Fitting a nanobody to an acidic helical surface

A surface that mixes carboxylates with hydrophobic side chains asks two things of a binder: hydrogen-bond donors to replace the water around the acids, and close nonpolar packing in between. The helical site on this target, an RIIa domain-containing protein from Oxymonadida, posed that problem to a 125-residue nanobody. None of these binders was made or assayed, so every structure and binding effect here is a prediction.

Target sequence: MDKGERIVLDERQKAQLEERSATMSEDYRRYVAEHPEIKQILSDFLCDVLTNKPEDVFQYGRDYFEAISKAYKEAT

Starting nanobody: QVQLQESGGGLVQAGGSLRLSCAASGGSISGFIMGWFRQAPGKEREFVAASGPFGGNTYYADSVRGRFTISRDNAKNTVYLEMNSLKPEDTAVYYCAALVLLNRDVYSAENYNFWGQGTQVTVSS

Structure prediction before any mutation:
């Protein structure tokens, strides 16, 4: 068994790597599809920042998500 | 919990203007998407406009774009709908509503968590 000098991938190992990569990508796509709020939250925040142009983006972001968290608690 | 009360409805002639207010109590409107819906007799409740949590995003139905303006004043805990160039087709009960956007769109009434009692707007021809 040839170890330690280099890593050589045969065709079977390449196929396995490609299958794992495709499976991970599909899993991430499924997760994002099941959670449309991820894109909505990020998009809404970005648009809000670009419209209001706060001087301190970090403090603004803290206030923004804190308000959303409080609203979520009230709705649930 | 937040409680919503609309005001400013009434009778107005076609081409006229009205300004609706939605006052909130029992909680802050900060962090909610605030929306306006309307329901004409015999029709389903229809989306009119919505404002993002800090007012940076606004959304309008195509039928009102350019004529209606939604705004909010989080310090006064109030949302407004300025309606201009009113048409008889705008006649409806107008409802204010609040949404926590968790995996939901702003256009669907069923997604909104809190509702006001409504205010009548009547536009005569």
């Amino acid at each position: 068994m040839d170890k330690g000098e280099r890593i050589v991938l045969d065709e079977r190992q390449k196929a396995q790597l490609e299958e794992r990569s495709a499976t991970m990508s599909e899993d991430y796509r499924r997760y994002v599809a099941e959670h449309p709020e991820i894109k909505q939250i990020l998009s809404d925040f970005l648009c809000d920042v670009l419209t209001n142009k706060p001087e301190d983006v970090f403090q603004y972001g803290r206030d923004y998500f804190e308000a959303i968290s409080k609203a979520y608690k009230e709705a649930t | 919990q937040v409680q919503l009360q609309e005001s400013g409805g009434g009778l107005v002639q076609a081409g006229g203007s009205l300004r609706l207010s939605c006052a909130a109590s029992g909680g802050s409107i900060s962090g909610f998407i605030m929306g306006w819906f309307r329901q004409a007799p015999g029709k389903e409740r229809e989306f009119v406009a919505a404002s993002g949590p800090f007012g940076g995003n606004t959304y309008y139905a195509d039928s009102v774009r350019g004529r209606f303006t939604i705004s909010r004043d989080n310090a006064k805990n109030t949302v407004y709908l300025e309606m201009n160039s009113l048409k008889p087709e705008d006649t409806a009960v107008y409802y204010c509503a609040a949404l926590v956007l968790l995996n939901r769109d702003v256009y669907s009434a069923e997604n909104y968590n809190f509702w006001g009692q409504g205010t009548q707007v009547t536009v005569s021809s």

Numbering runs sequentially along each chain rather than following an antibody scheme. At the start, the binder's CDR2 lay against target Asp44, Asp48 and Tyr64, its CDR3 reached target Gln40, Tyr72 and Ala75, and its CDR1 and N-terminus sat by target Ala71 and Glu74. Each variant was built on the best design so far, the incumbent, and compared with it.

I'd call G52S, in CDR2, neutral for predicted binding. The binder's Gly52 had made no steady contact, and serine only grazed target Asp44, while neighboring Pro53 lost its packing on target Ile68. The new hydroxyl found no hydrogen-bond partner on the target, and the starting design stayed.

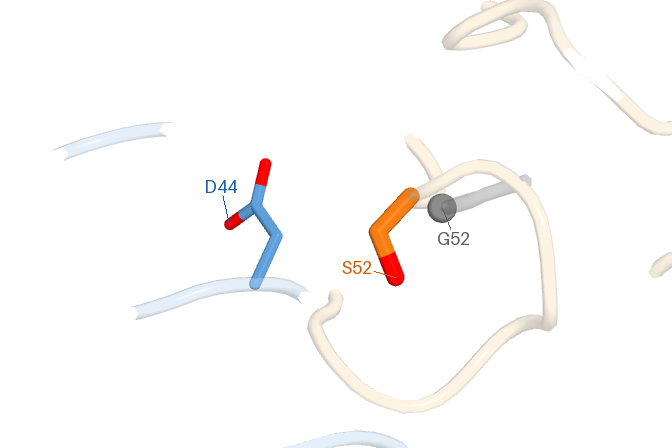
G52S beside target Asp44, with the old side chain in gray, the new one in orange and target residues in blue. In every panel, a dashed line is a polar contact in that particular model; only those that persist from model to model count as bonds in the text.

When G27D was introduced in CDR1, the prediction was much looser binding. Gly27 had lightly touched target Glu74, and with aspartate the complex could not be modelled reliably. Repulsion between neighboring carboxylates is a plausible cause, as is the loss of glycine's backbone freedom.

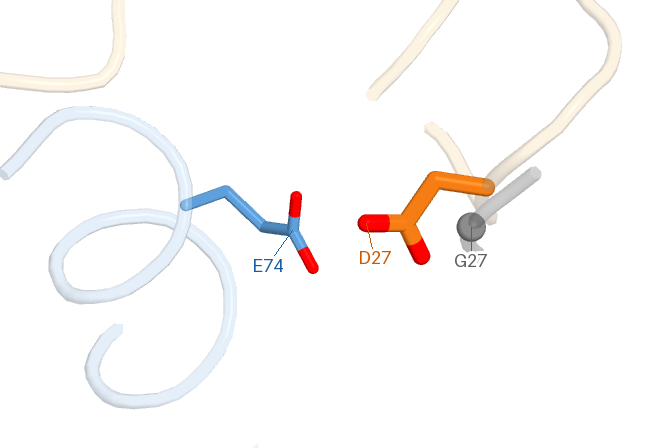
G27D near target Glu74.

The variant combining F32Y, I33N, G52S and R104G showed much stronger predicted binding and became the incumbent. In CDR1, tyrosine kept the packing of Phe32 on target Ala71 and added hydrogen bonds to the Ala71 backbone and to Glu74. Asn33 hydrogen-bonded to target Asp44, where isoleucine had made no steady contact. In CDR2, Ser52 now packed on Asp44 and bonded to target Asp48, which also engaged the backbone of binder Phe54 and Gly55. In CDR3, Gly104 brushed target Gln40 in place of an unengaged arginine, and Phe114 lost its packing on Glu74.

The new donors suited the acids they faced, but no single mutation can take the credit. Since G52S had been neutral alone, its bond to Asp48 apparently depended on the accompanying changes.

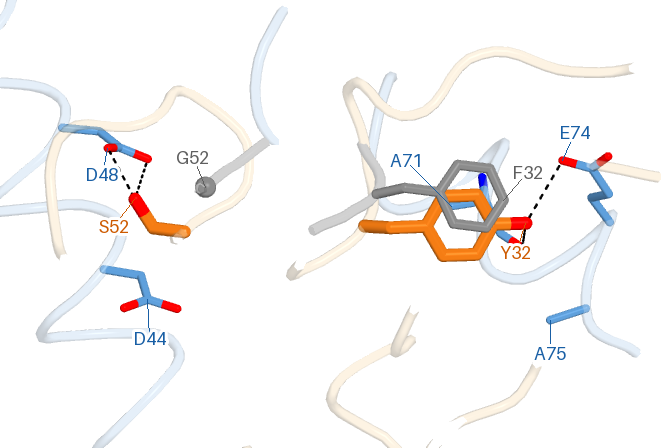
F32Y and G52S with target Asp44, Asp48, Ala71, Glu74 and Ala75.

The variant carrying Y32W, G56D, Y59S and F114Y was predicted to bind far less strongly. No dependable pose emerged, so only the old contacts offer clues. Tryptophan removed the Tyr32 hydroxyl, serine shortened the side chain with which Tyr59 had reached target Asp44, and Phe114 had rested on target Ala75. The backbone of Gly56 had bonded to target Asp48 and Thr51, making it an awkward place for another acid. Any of these changes could have contributed.

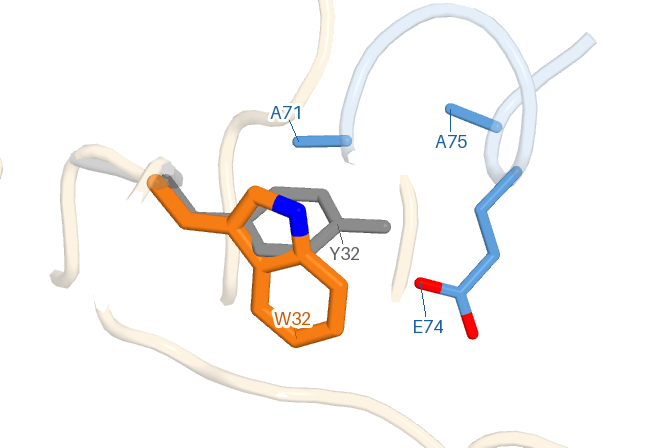
Y32W laid onto the incumbent's pose, with target Ala71, Glu74 and Ala75.

For G31Q, the predicted outcome was a large loss of affinity. Gly31 in CDR1 had skimmed target Ala67, Ile68 and Ala71, and the glutamine variant could not be placed with confidence. I infer that the loop passed too near the helix to leave room for a long side chain.

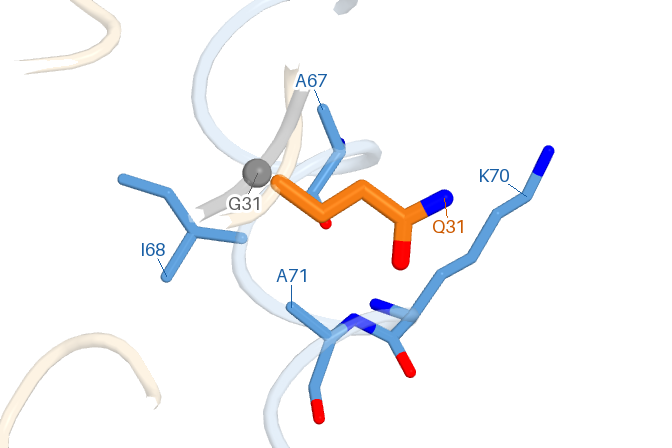
G31Q laid onto the incumbent's pose, with target Ala67, Ile68, Lys70 and Ala71.

V106G, in CDR3, is worth a look, because it badly impaired modelled binding. Val106 had only brushed target Gln40, and glycine made no steady contact. The wider damage lay elsewhere: binder Asn33 lost its bond to target Asp44, Gly55 its bond to Asp48, and Pro53 its packing on Tyr64. Position 106 may therefore have helped set the arrangement of the loops, something a flexible glycine would do poorly.

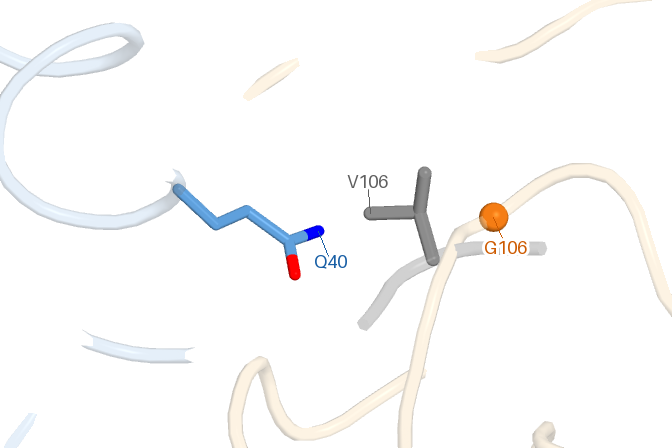
V106G beside target Gln40.

I'd call S52L a heavy loser for predicted binding. Ser52 had packed on target Asp44 and bonded to Asp48, whereas leucine left no credible pose. Glycine and serine had both been accommodated here, so the likely trouble was a bulky hydrocarbon pushed against the carboxylates, more than the missing hydroxyl alone.

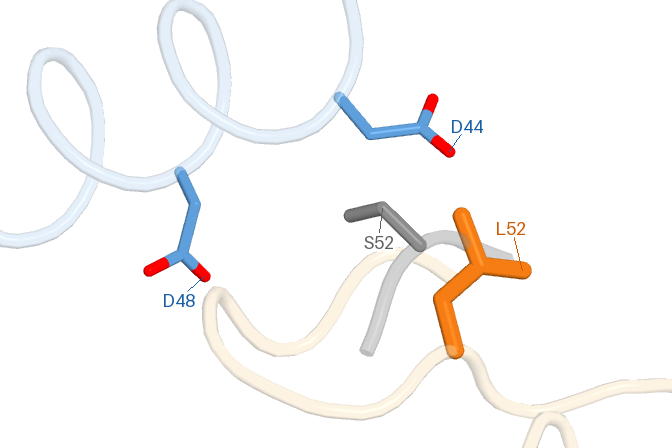
S52L with target Asp44 and Asp48.

With N33H, N57Y, V106T and F114Y introduced together, the model gave much looser binding. His33 preserved the bond to target Asp44, and Tyr114 kept the packing on Ala75 while adding a bond to the Glu74 backbone. Tyr57, however, merely packed on target Asp44 and Cys47, where asparagine had hydrogen-bonded to the acid. Thr106 lost valine's light touch on target Gln40, and the Gly55 bond to Asp48 disappeared. Weaker bonding to the aspartates may have outweighed the gain, though the blame cannot be pinned on one mutation.

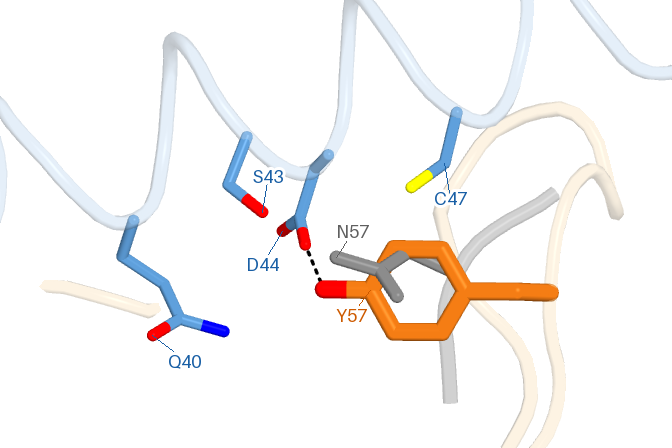
N57Y with target Gln40, Ser43, Asp44 and Cys47.

The V106L variant showed weaker predicted binding than the incumbent. Leucine gave up the faint contact with target Gln40, and nothing else was seen to change. That hardly explains the drop, but keeping the position hydrophobic was evidently not enough.

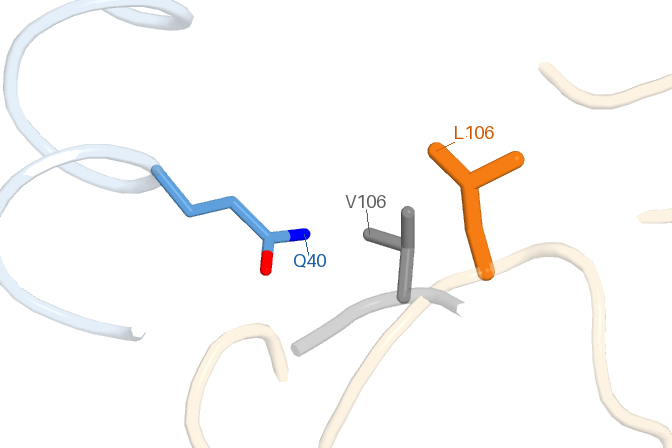
V106L beside target Gln40.

The variant pairing Y59N with V106N was expected to bind about as strongly as the incumbent, which stayed. Neither asparagine contacted the target steadily, and the bonds from binder Tyr59 and Asn33 to target Asp44 both went. Meanwhile CDR3 rearranged, with Leu101 moving from target Gln40 to Tyr72 and Leu102 doing the reverse. That repacking may have offset the losses. In this setting, at least, neither Tyr59 nor Val106 was indispensable.

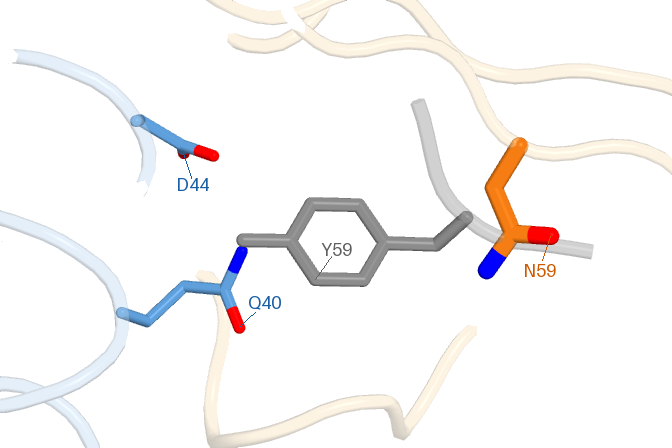
Y59N with target Gln40 and Asp44.

V106P brought a predicted loss of affinity. Proline grazed target Gln40 as valine had, and binder Tyr59 even gained a hydrogen bond to that glutamine, so the contacts do not account for the result. Proline's restricted backbone may have suited the loop less well.

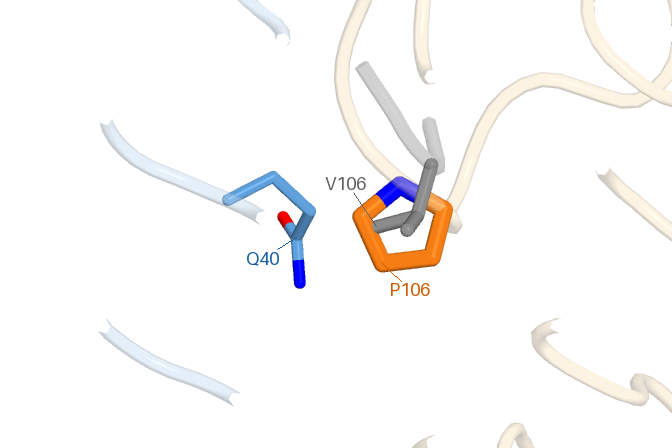
V106P beside target Gln40.

The pair S30F and G31Y is worth a look, because it sharply reduced modelled binding. Ser30 had lightly touched target Ala67, with Gly31 close against the same helix, and the aromatic replacements yielded no trustworthy pose. As with G31Q, crowding seems likely, although S30F was not examined alone.

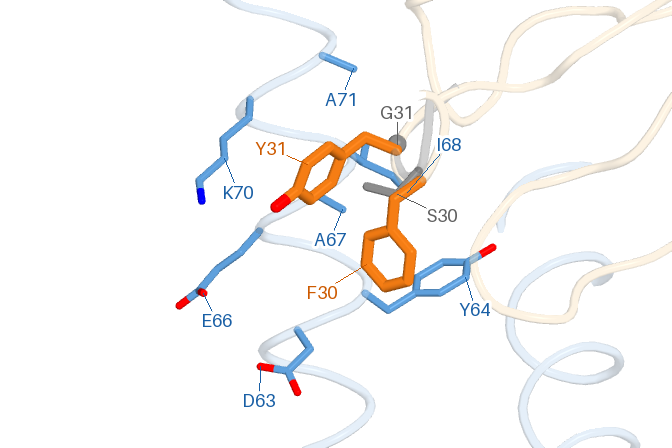
S30F and G31Y laid onto the incumbent's pose, with target Asp63, Tyr64, Glu66, Ala67, Ile68, Lys70 and Ala71.

I'd count Y32H as a major setback for predicted binding. Histidine still packed on target Ala71 but lost tyrosine's hydrogen bonds to the Ala71 backbone and Glu74. The backbone of binder Gln1 and Val2 also let go of Glu74. The shorter ring presumably could not reach as the phenol had, and this isolated change supported a real role for Tyr32.

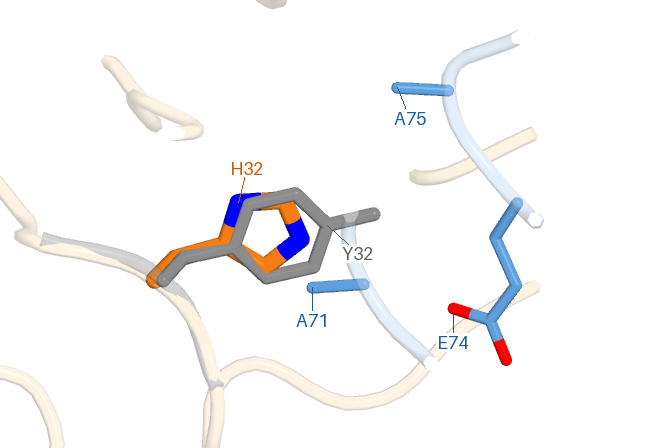
Y32H with target Ala71, Glu74 and Ala75.

When G26Q, Y32E, Y59F and L102S went in together, the prediction was far looser binding. No pose could be trusted. Gly26 had grazed target Glu74, and Glu32 put a negative charge where tyrosine had bonded to that same acid. Phe59 lacked the hydroxyl that had reached target Asp44, while Ser102 gave up the hydrocarbon that had packed on target Tyr72. I suspect Y32E, but the effects cannot be separated.

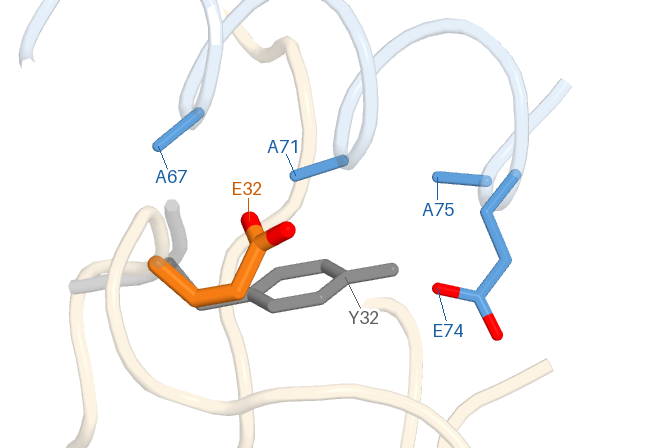
Y32E laid onto the incumbent's pose, with target Ala67, Ala71, Glu74 and Ala75.

The F54R variant showed stronger predicted binding and became the new incumbent. Phe54 in CDR2 had packed on target Asp48, Tyr60, Asp63, Tyr64 and Ala67. Arginine kept only the packing on Asp48 and Tyr64, along with the backbone bond to Asp48. Binder Pro53 also lost target Ile68, and Gly56 its bond to Thr51. The thinner contacts do not explain the gain. A positive charge near Asp48 and Asp63 may have helped, although no salt bridge was seen.

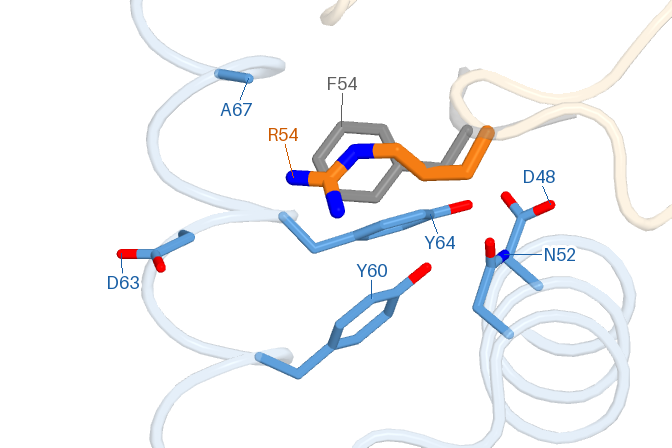
F54R with target Asp48, Asn52, Tyr60, Asp63, Tyr64 and Ala67.

The variant adding L102V and N111D, both in CDR3, was predicted to bind more strongly again, and it was kept. Valine packed on target Tyr72 as leucine had, and position 111 made no steady contact before or after. The gains lay elsewhere: binder Gly104 formed a backbone-to-backbone hydrogen bond with target Glu37, Pro53 packed on Asp44, and Tyr59 packed on Gln40. The loop may have settled closer to the target, but either mutation could have been responsible.

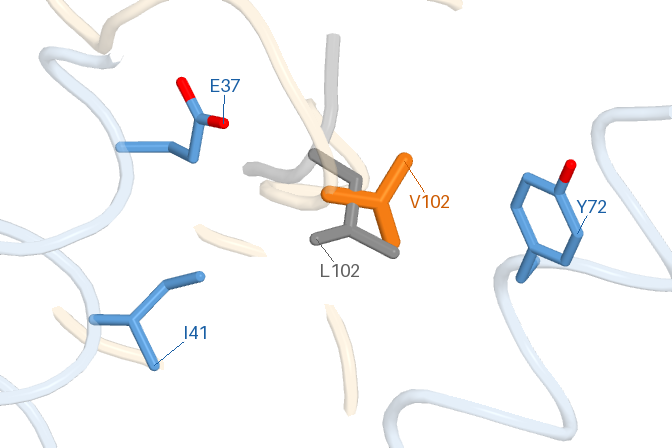
L102V with target Glu37, Ile41 and Tyr72.

That variant was the best overall, with a confidently modelled interface and much stronger predicted binding than the start. It carried F32Y, I33N, G52S, F54R, L102V, R104G and N111D.

Final nanobody: QVQLQESGGGLVQAGGSLRLSCAASGGSISGYNMGWFRQAPGKEREFVAASSPRGGNTYYADSVRGRFTISRDNAKNTVYLEMNSLKPEDTAVYYCAALVLVNGDVYSAEDYNFWGQGTQVTVSS

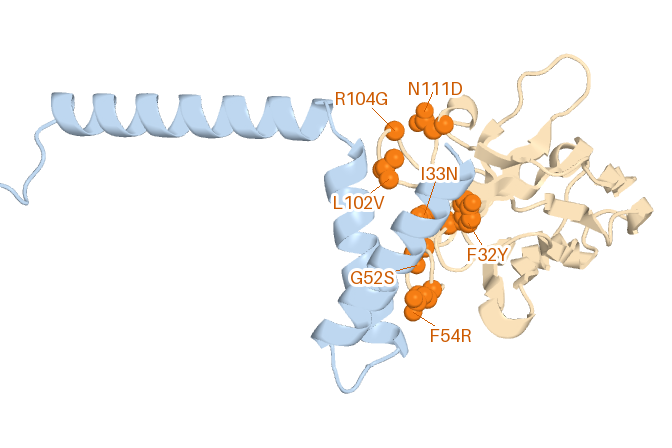
The final complex, with the target in pale blue, the binder in pale orange and side chains that differ from the start as orange spheres.

For this target, the predictions favored hydrogen-bond donors facing the acids. Binder Tyr32 packed on target Ala71 and bonded to Glu74, which also held the binder's N-terminal backbone. Asn33, Asn57 and Tyr59 served target Asp44, while a small Ser52 and the backbone of residues 54 to 56 served Asp48. Arginine was preferred to phenylalanine at binder position 54, beside target Asp48 and Tyr64. In CDR3, aliphatic side chains at 100 to 102 covered target Ile41, Ala71 and Tyr72, Phe114 rested on Ala75, and Gly104 and Val106 offered backbone bonds to target Glu37 and Gln40.

The predictions argued against large side chains at binder positions 31 and 52, acids near target Glu74, and giving up tyrosine at 32. They also favored leaving Val106 in place, since every lone substitution there weakened modelled binding, however little the valine had touched the target.